The starting design is a nanobody that meets its target, a DUF1330 domain-containing protein from Pseudomonadota, through the CDR3 loop. All structures and outcomes here come from computation, not measurement.

Target sequence: MSAFVVALARIDINNRNLQTYIKKSEKLAEEYGGQYIIRGPSDTIIEGDYLIDRSLVVLEFTTLAKAESFFFSDSYQKEIKPLRAGTGIYDVAIYEAP

Starting nanobody: QVQLQESGGGLVQAGGSLRLSCAASGGTLSTYTVAWFRQAPGKAREFAAGILWSTGRTDYEDSVKGRFTISRDNAKNTMYLQMNSLKPEDTAVYYCAASTVNSLYYARNENFLDYWGKGTQVTVSS

The two are predicted to dock like this:
Amino acid sequence: MSAFVVALARIDINNRNLQTYIKKSEKLAEEYGGQYIIRGPSDTIIEGDYLIDRSLVVLEFTTLAKAESFFFSDSYQKEIKPLRAGTGIYDVAIYEAP
Amino acid sequence: QVQLQESGGGLVQAGGSLRLSCAASGGTLSTYTVAWFRQAPGKAREFAAGILWSTGRTDYEDSVKGRFTISRDNAKNTMYLQMNSLKPEDTAVYYCAASTVNSLYYARNENFLDYWGKGTQVTVSS
Repeated sequence: MSAFVVALARIDINNRNLQTYIKKSEKLAEEYGGQYIIRGPSDTIIEGDYLIDRSLVVLEFTTLAKAESFFFSDSYQKEIKPLRAGTGIYDVAIYEAP
Repeated sequence: QVQLQESGGGLVQAGGSLRLSCAASGGTLSTYTVAWFRQAPGKAREFAAGILWSTGRTDYEDSVKGRFTISRDNAKNTMYLQMNSLKPEDTAVYYCAASTVNSLYYARNENFLDYWGKGTQVTVSS
């Protein structure tokens, strides 16, 4: 069953630590077979204000186990995730497709 | 590892057209976000247009929207920039660049572009 790491974030893309985080996290995600299918701000806001000024990330893995192995890996948790500290506001969850 | 080479620059009168090419070698562009940046004399290098190679989705700086069209040819491993209705303010060195980060949004910032061509001069006379 496909699984998705989904994030909504308010970020400053000009922050150098965030830029490093983005590059390193993408490389690690690819090593676990992850594929980014959405990355960026909304194209059109239909209703509500919550999504204004937020970027959406949808990172797809072939299984829930791979998504969780990536997210909870020592490489992500100890080396990569700290790079985004203080760079924005993040809401992150993992979803499994039916 | 991927190497980029621009071509097609030159001198053109205002209102004219040019087509720039960016040929890639040493690797396929299939997993890259690829973009054109330009640097006018005395100015910072700025994003002009980008394409997400896998989907063909494009993005443009506001000043070139409707006049410039970015496209790709998978078979030739080549990106193009069709520039129409050229203005003197379009005069710049045009750079082809590629990012391993799969995002048009990030590719607007030159710090995400990992590979750069040497540039091709475009001069628009009045």

Residues are numbered sequentially along each chain, not by an antibody scheme. The loop lies across a target helix bearing Gln19, Ile22, Lys23 and Glu26, and reaches Ile13, Asn14 and Pro41 in loops and Arg39 and Gly40 in a strand. The binder's Val101, Tyr106 and Phe112 gather around Ile22, while its Ser103 rests against Arg39 and its Tyr105 against Gly40 and Pro41. The backbones of its Asn102 and Asn111 hydrogen-bond to Glu26 and Lys23 respectively, its Asn109 hydrogen-bonds to Asn14, and its Asp114 forms a salt bridge with Lys23. This design is the current lead at the outset, and every mutation is in its CDR3.

Trial 1, Asn102Ser, scores level with the current lead and is not kept. Serine preserves the backbone hydrogen bond to the target's Glu26 and adds one from its hydroxyl. A hydroxyl is a natural partner for a carboxylate, but here the extra bond brings no predicted gain.

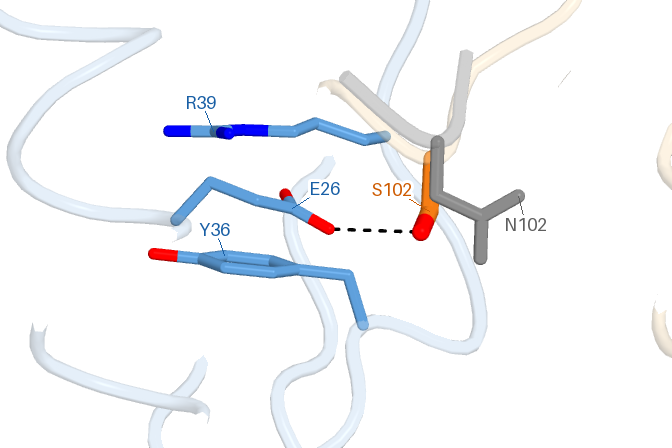
Asn102Ser near target Glu26, Tyr36 and Arg39, with the old side chain gray, the new one orange and target residues blue. The close-ups each come from a single predicted structure, whose polar contacts are dashed; a bond that most other predictions lack is treated as absent in the text.

Trial 2 makes Thr100Asn, and the prediction is about the same, so threonine stays. Threonine grazes the target's Glu26 and Glu30, and asparagine only brushes Lys23 and Glu26. The binder's Ser103 trades packing against Arg39 for a hydrogen bond to its backbone, and Phe112 loses touch with Ile13. Position 100 appears peripheral.

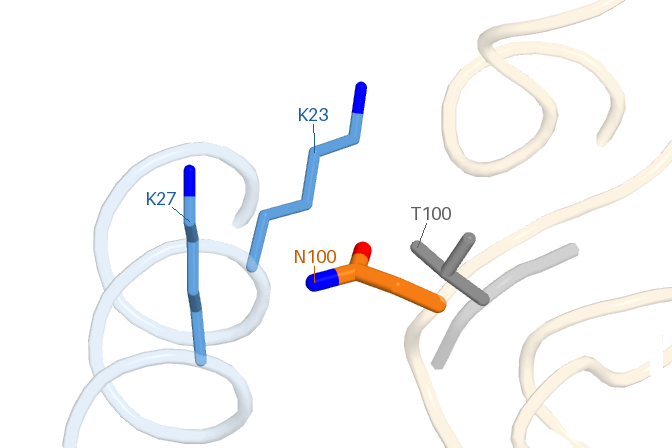
Thr100Asn with target Lys23 and Lys27.

In trial 3, Val101Asn comes out behind in the prediction. Valine sits against the target's Ile22, Lys23 and Glu26, whereas the asparagine variant cannot be placed reliably. Lysine and glutamate have hydrocarbon stems beneath their charged tips, so this patch probably suits a nonpolar side chain better than an amide.

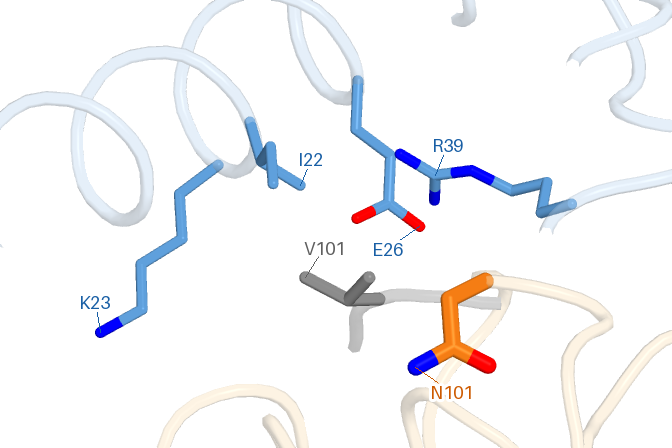
Val101Asn with target Ile22, Lys23, Glu26 and Arg39.

Trial 4, Phe112Met, leaves the modelled interface about as good as before and is not adopted. Methionine keeps phenylalanine's contacts with the target's Gln19, Ile22 and Lys23 but not Ile13, and the binder's Ser103 gains a hydrogen bond to the Arg39 backbone. An aromatic ring seems dispensable here.

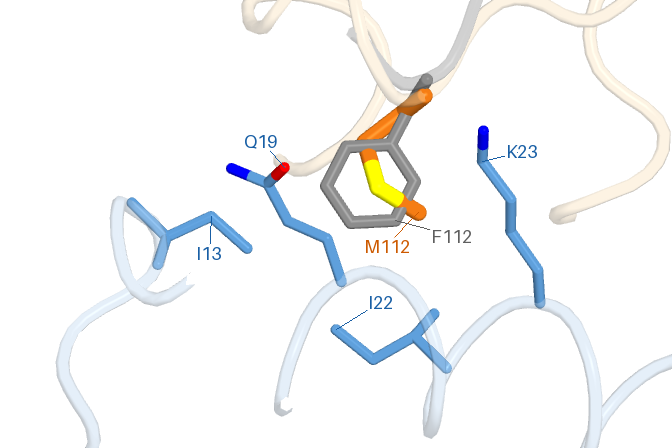
Phe112Met with target Ile13, Gln19, Ile22 and Lys23.

With Phe112Asn in trial 5, the modelled interface deteriorates sharply. No dependable arrangement emerges to replace the ring's packing against the target's Ile13, Gln19, Ile22 and Lys23. Since methionine is tolerated, the likely problem is putting a short polar group where a hydrophobic one covers the helix.

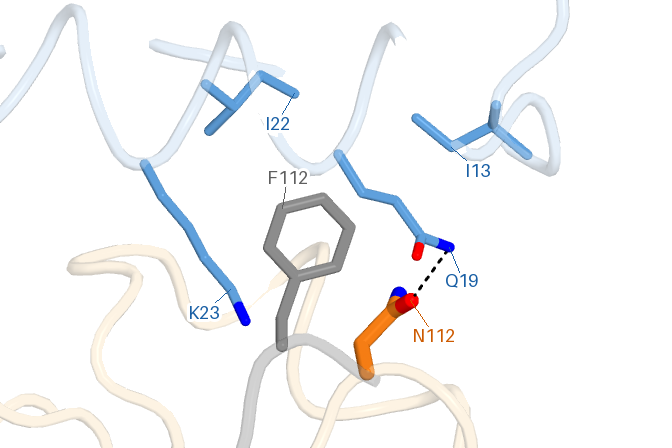
Phe112Asn with target Ile13, Gln19, Ile22 and Lys23.

Trial 6, Tyr105Arg, gives a far poorer predicted binder. Tyrosine lies against the target's Gly40 and Pro41, the kind of shallow surface that suits a flat ring. The arginine variant's placement is uncertain, though losing the ring and bringing positive charge near the target's Arg39 could both contribute.

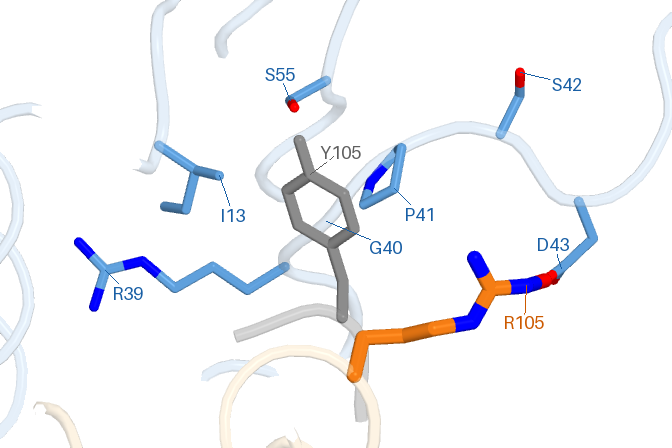
Tyr105Arg with target Ile13, Arg39, Gly40, Pro41, Ser42, Asp43 and Ser55.

In trial 7, Asn111Lys is disfavored by the calculation. Asparagine's hydrogen bond to the target's Lys23 uses its backbone, which lysine could also supply, yet the variant finds no trustworthy fit. Repulsion from the target's nearby Arg16 and Lys23 is a possible cause.

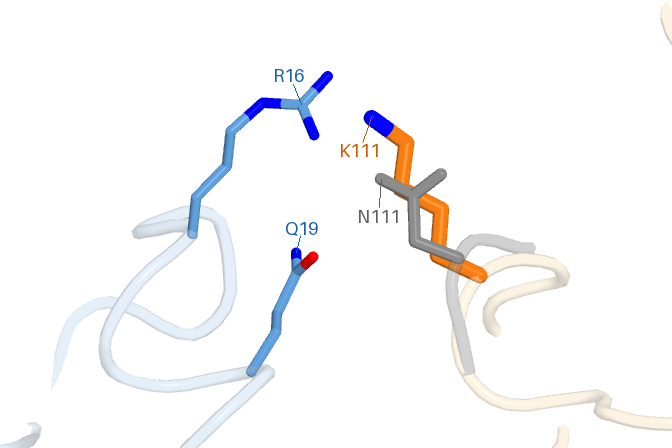
Asn111Lys with target Arg16 and Gln19.

Trial 8 combines Val101His, Asn102His and Asn111Trp, and scores far below the current lead. The original residues all engage the target helix, at Ile22, Lys23 or Glu26, and the model cannot settle on a position for the variant. The bulky rings may crowd that helix, but no single mutation can be blamed.

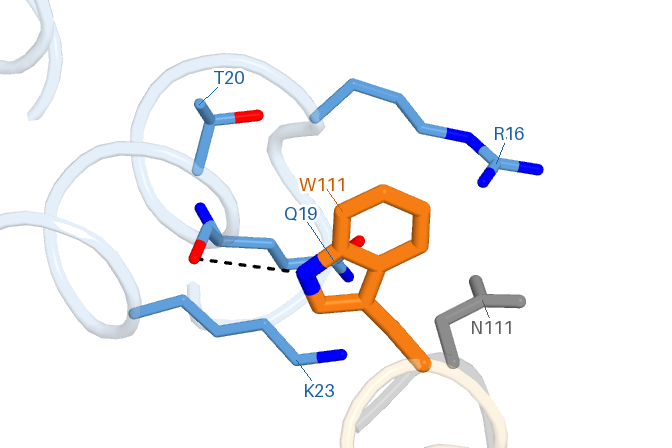
Asn111Trp with target Arg16, Gln19, Thr20 and Lys23.

Trial 9 combines Val101Leu, Tyr106Phe and Asn109Tyr, and the modelled interface improves. Phe106 keeps tyrosine's contacts with the target's Ile13, Ile22 and Arg39 without the hydroxyl. Tyr109 exchanges a hydrogen bond to Asn14 for packing against Ile13, while Leu101 retains only Glu26 of valine's partners. The binder's Asn111 now leans on Arg16 and hydrogen-bonds to Gln19, but its Asn102, Ser103 and Tyr105 lose their contacts with Glu26, Arg39 and Gly40 respectively. Better hydrophobic cover of Ile13 may help, although the credit cannot be divided. All three mutations enter the current lead.

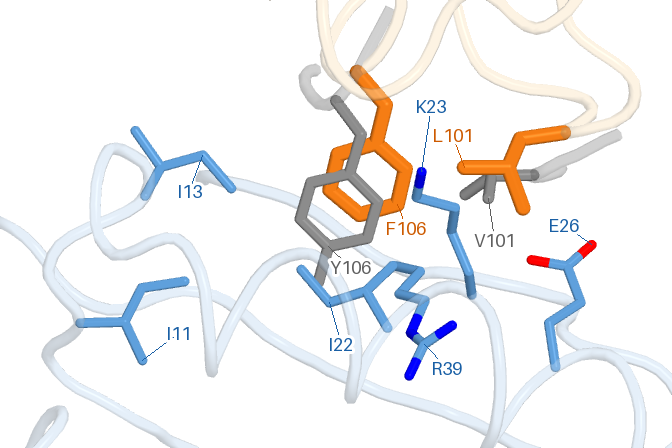
Tyr106Phe and Val101Leu with target Ile11, Ile13, Ile22, Lys23, Glu26 and Arg39.

Trial 10 tries Asn102Ser on this new background, and it comes out even in the prediction. Neither asparagine nor serine holds a consistent contact with the target, and the binder's Asn111 slips off Arg16. The current lead is unchanged.

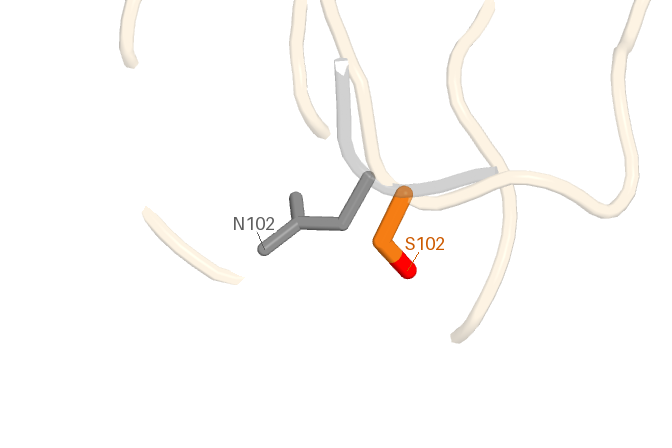
Asn102Ser, with no target residue near enough to draw.

In trial 11, Phe112Leu is favored by the calculation. Leucine gives up the target's Ile13 but stays against Gln19, Ile22 and Lys23. The binder's Leu101 now reaches Ile22, and its Asp114 is seen in a salt bridge with Lys23. A compact hydrophobic side chain may let the loop settle closer to the helix, while Phe106 and Tyr109 cover Ile13. Leu112 is carried forward.

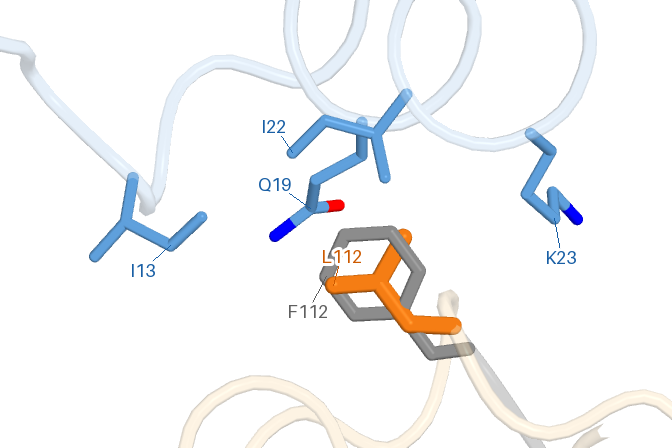
Phe112Leu with target Ile13, Gln19, Ile22 and Lys23.

Trial 12, Tyr105Trp, scores on a par with the current lead. Tyrosine here touches the target's Ile13 and Pro41, and tryptophan extends that footprint to Ile11, Gly40 and Ser55. There is room for a larger ring, but wider coverage earns no predicted advantage, and tyrosine remains.

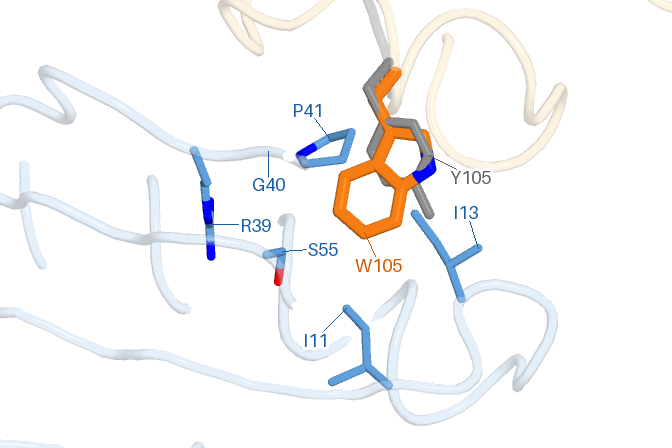
Tyr105Trp with target Ile11, Ile13, Arg39, Gly40, Pro41 and Ser55.

Trial 13 makes Tyr109Ser, which is a poorer predicted binder. Tyrosine rests against the target's Ile13, whereas serine merely skims Ile13 and Gln19. This single change suggests that the ring is useful for covering the isoleucine, and Tyr109 stays.

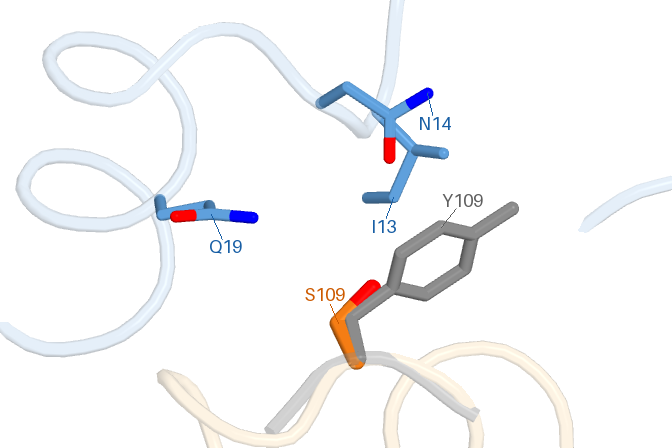
Tyr109Ser with target Ile13, Asn14 and Gln19.

Trial 14 returns to Asn102Ser, now alongside Leu112, and comes out ahead in the prediction. Asparagine has no stable partner, but serine hydrogen-bonds to the target's Glu26 through both backbone and hydroxyl, and the binder's Ser103 bonds to the Arg39 backbone. Serine makes the same Glu26 bonds in trial 1 without benefit, so its value probably depends on the surrounding loop: here it restores an anchor that is missing. Ser102 joins the current lead.

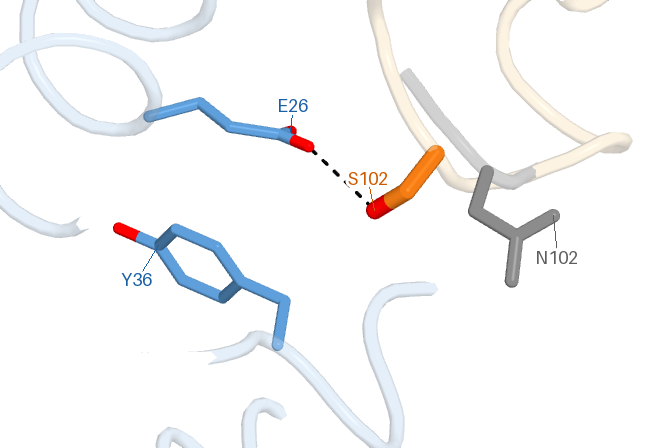
Asn102Ser with target Glu26 and Tyr36.

In trial 15, Tyr105His scores below the current lead and is dropped. Both rings lie against the target's Pro41, so the contacts do not explain the difference. Histidine is smaller and more polar than tyrosine or tryptophan and may cover the proline less well.

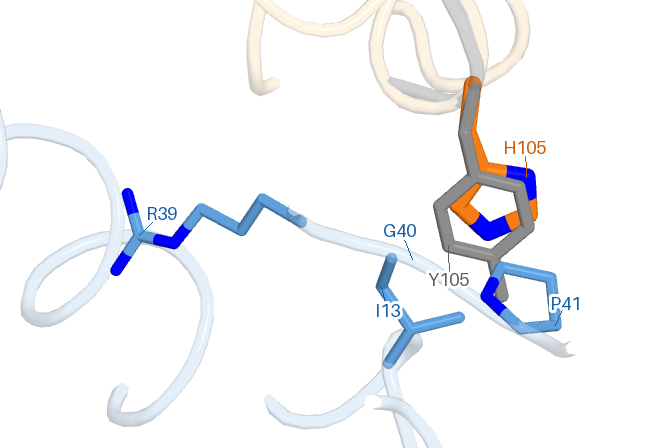
Tyr105His with target Ile13, Arg39, Gly40 and Pro41.

Trial 16 combines Ser103Trp, Tyr109Asp and Asp114Thr, and falls far behind in the prediction. The binder shifts on the target. Trp103 meets Pro41 instead of bonding to the Arg39 backbone, and Asp109 leaves Ile13 for a hydrogen bond to Gln19. Thr114 lies against Lys23, Glu26 and Lys27 and hydrogen-bonds to Glu26, but the salt bridge is gone. The binder's Gln1, Tyr32 and Thr100 find new hydrogen bonds to Lys27, Glu30 and Glu26 respectively, while its Leu101 and Ser102 lose Glu26. These scattered polar gains apparently cannot replace the established contacts, though no mutation is isolated as the cause.

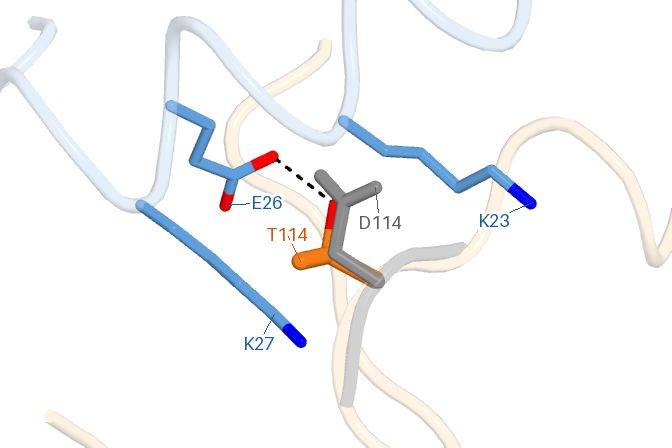
Asp114Thr with target Lys23, Glu26 and Lys27, the old binder being laid onto the new pose.

With Leu101Pro, Ser102His and Asp114Tyr in trial 17, the modelled interface deteriorates greatly. Leucine's packing against the target's Ile22, Lys23 and Glu26 dwindles to a glancing contact between proline and Glu26. His102 forfeits serine's bonds to Glu26 and only grazes Tyr36. Tyr114 lies along Lys23 without a salt bridge, and both it and the binder's Thr100 hydrogen-bond to Glu26. Proline may also distort the loop, but the individual effects cannot be separated.

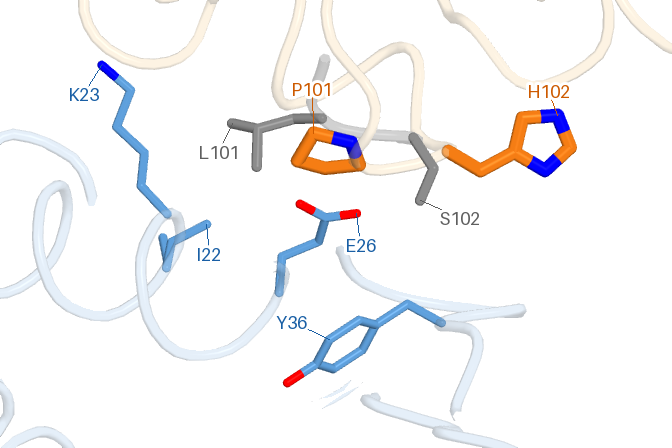
Leu101Pro and Ser102His with target Ile22, Lys23, Glu26 and Tyr36.

The best design overall is the one from trial 14, carrying Val101Leu, Asn102Ser, Tyr106Phe, Asn109Tyr and Phe112Leu. It is a far better predicted binder than the start, and its modelled interface is of moderate confidence.

Final sequence: QVQLQESGGGLVQAGGSLRLSCAASGGTLSTYTVAWFRQAPGKAREFAAGILWSTGRTDYEDSVKGRFTISRDNAKNTMYLQMNSLKPEDTAVYYCAASTLSSLYFARYENLLDYWGKGTQVTVSS

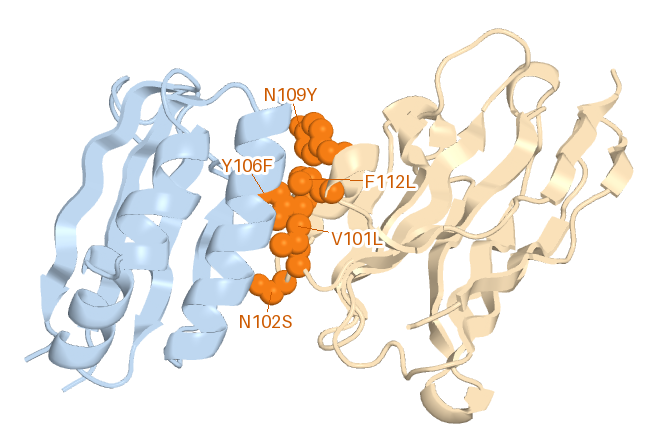
The whole final complex, with the target pale blue, the binder pale orange and side chains that differ from the start as orange spheres.

The predictions favor a hydrophobic CDR3 face over the target's Ile13, Ile22 and the stem of Lys23. In the binder, that means aliphatic residues at 101 and 112 against the helix, a ring at 106 across Ile13, Ile22 and Arg39, tyrosine at 109 on Ile13, and tyrosine or tryptophan at 105 on Pro41. Around this core, the best model uses small polar residues: Ser102 for Glu26, Ser103 for the Arg39 backbone, Asn111 for Arg16, Gln19 and Lys23, and Asp114 for the charge of Lys23.

The calculation disfavors asparagine at 101 or 112, serine at 109, arginine or histidine at 105, and lysine at 111. Combinations that put bulky rings at 102 or 103 also fare badly, as do those that remove Asp114, although those changes are never tested alone. Extra contact is not in itself a predicted gain, and a mutation that is neutral in one loop can be favored once its neighbours change.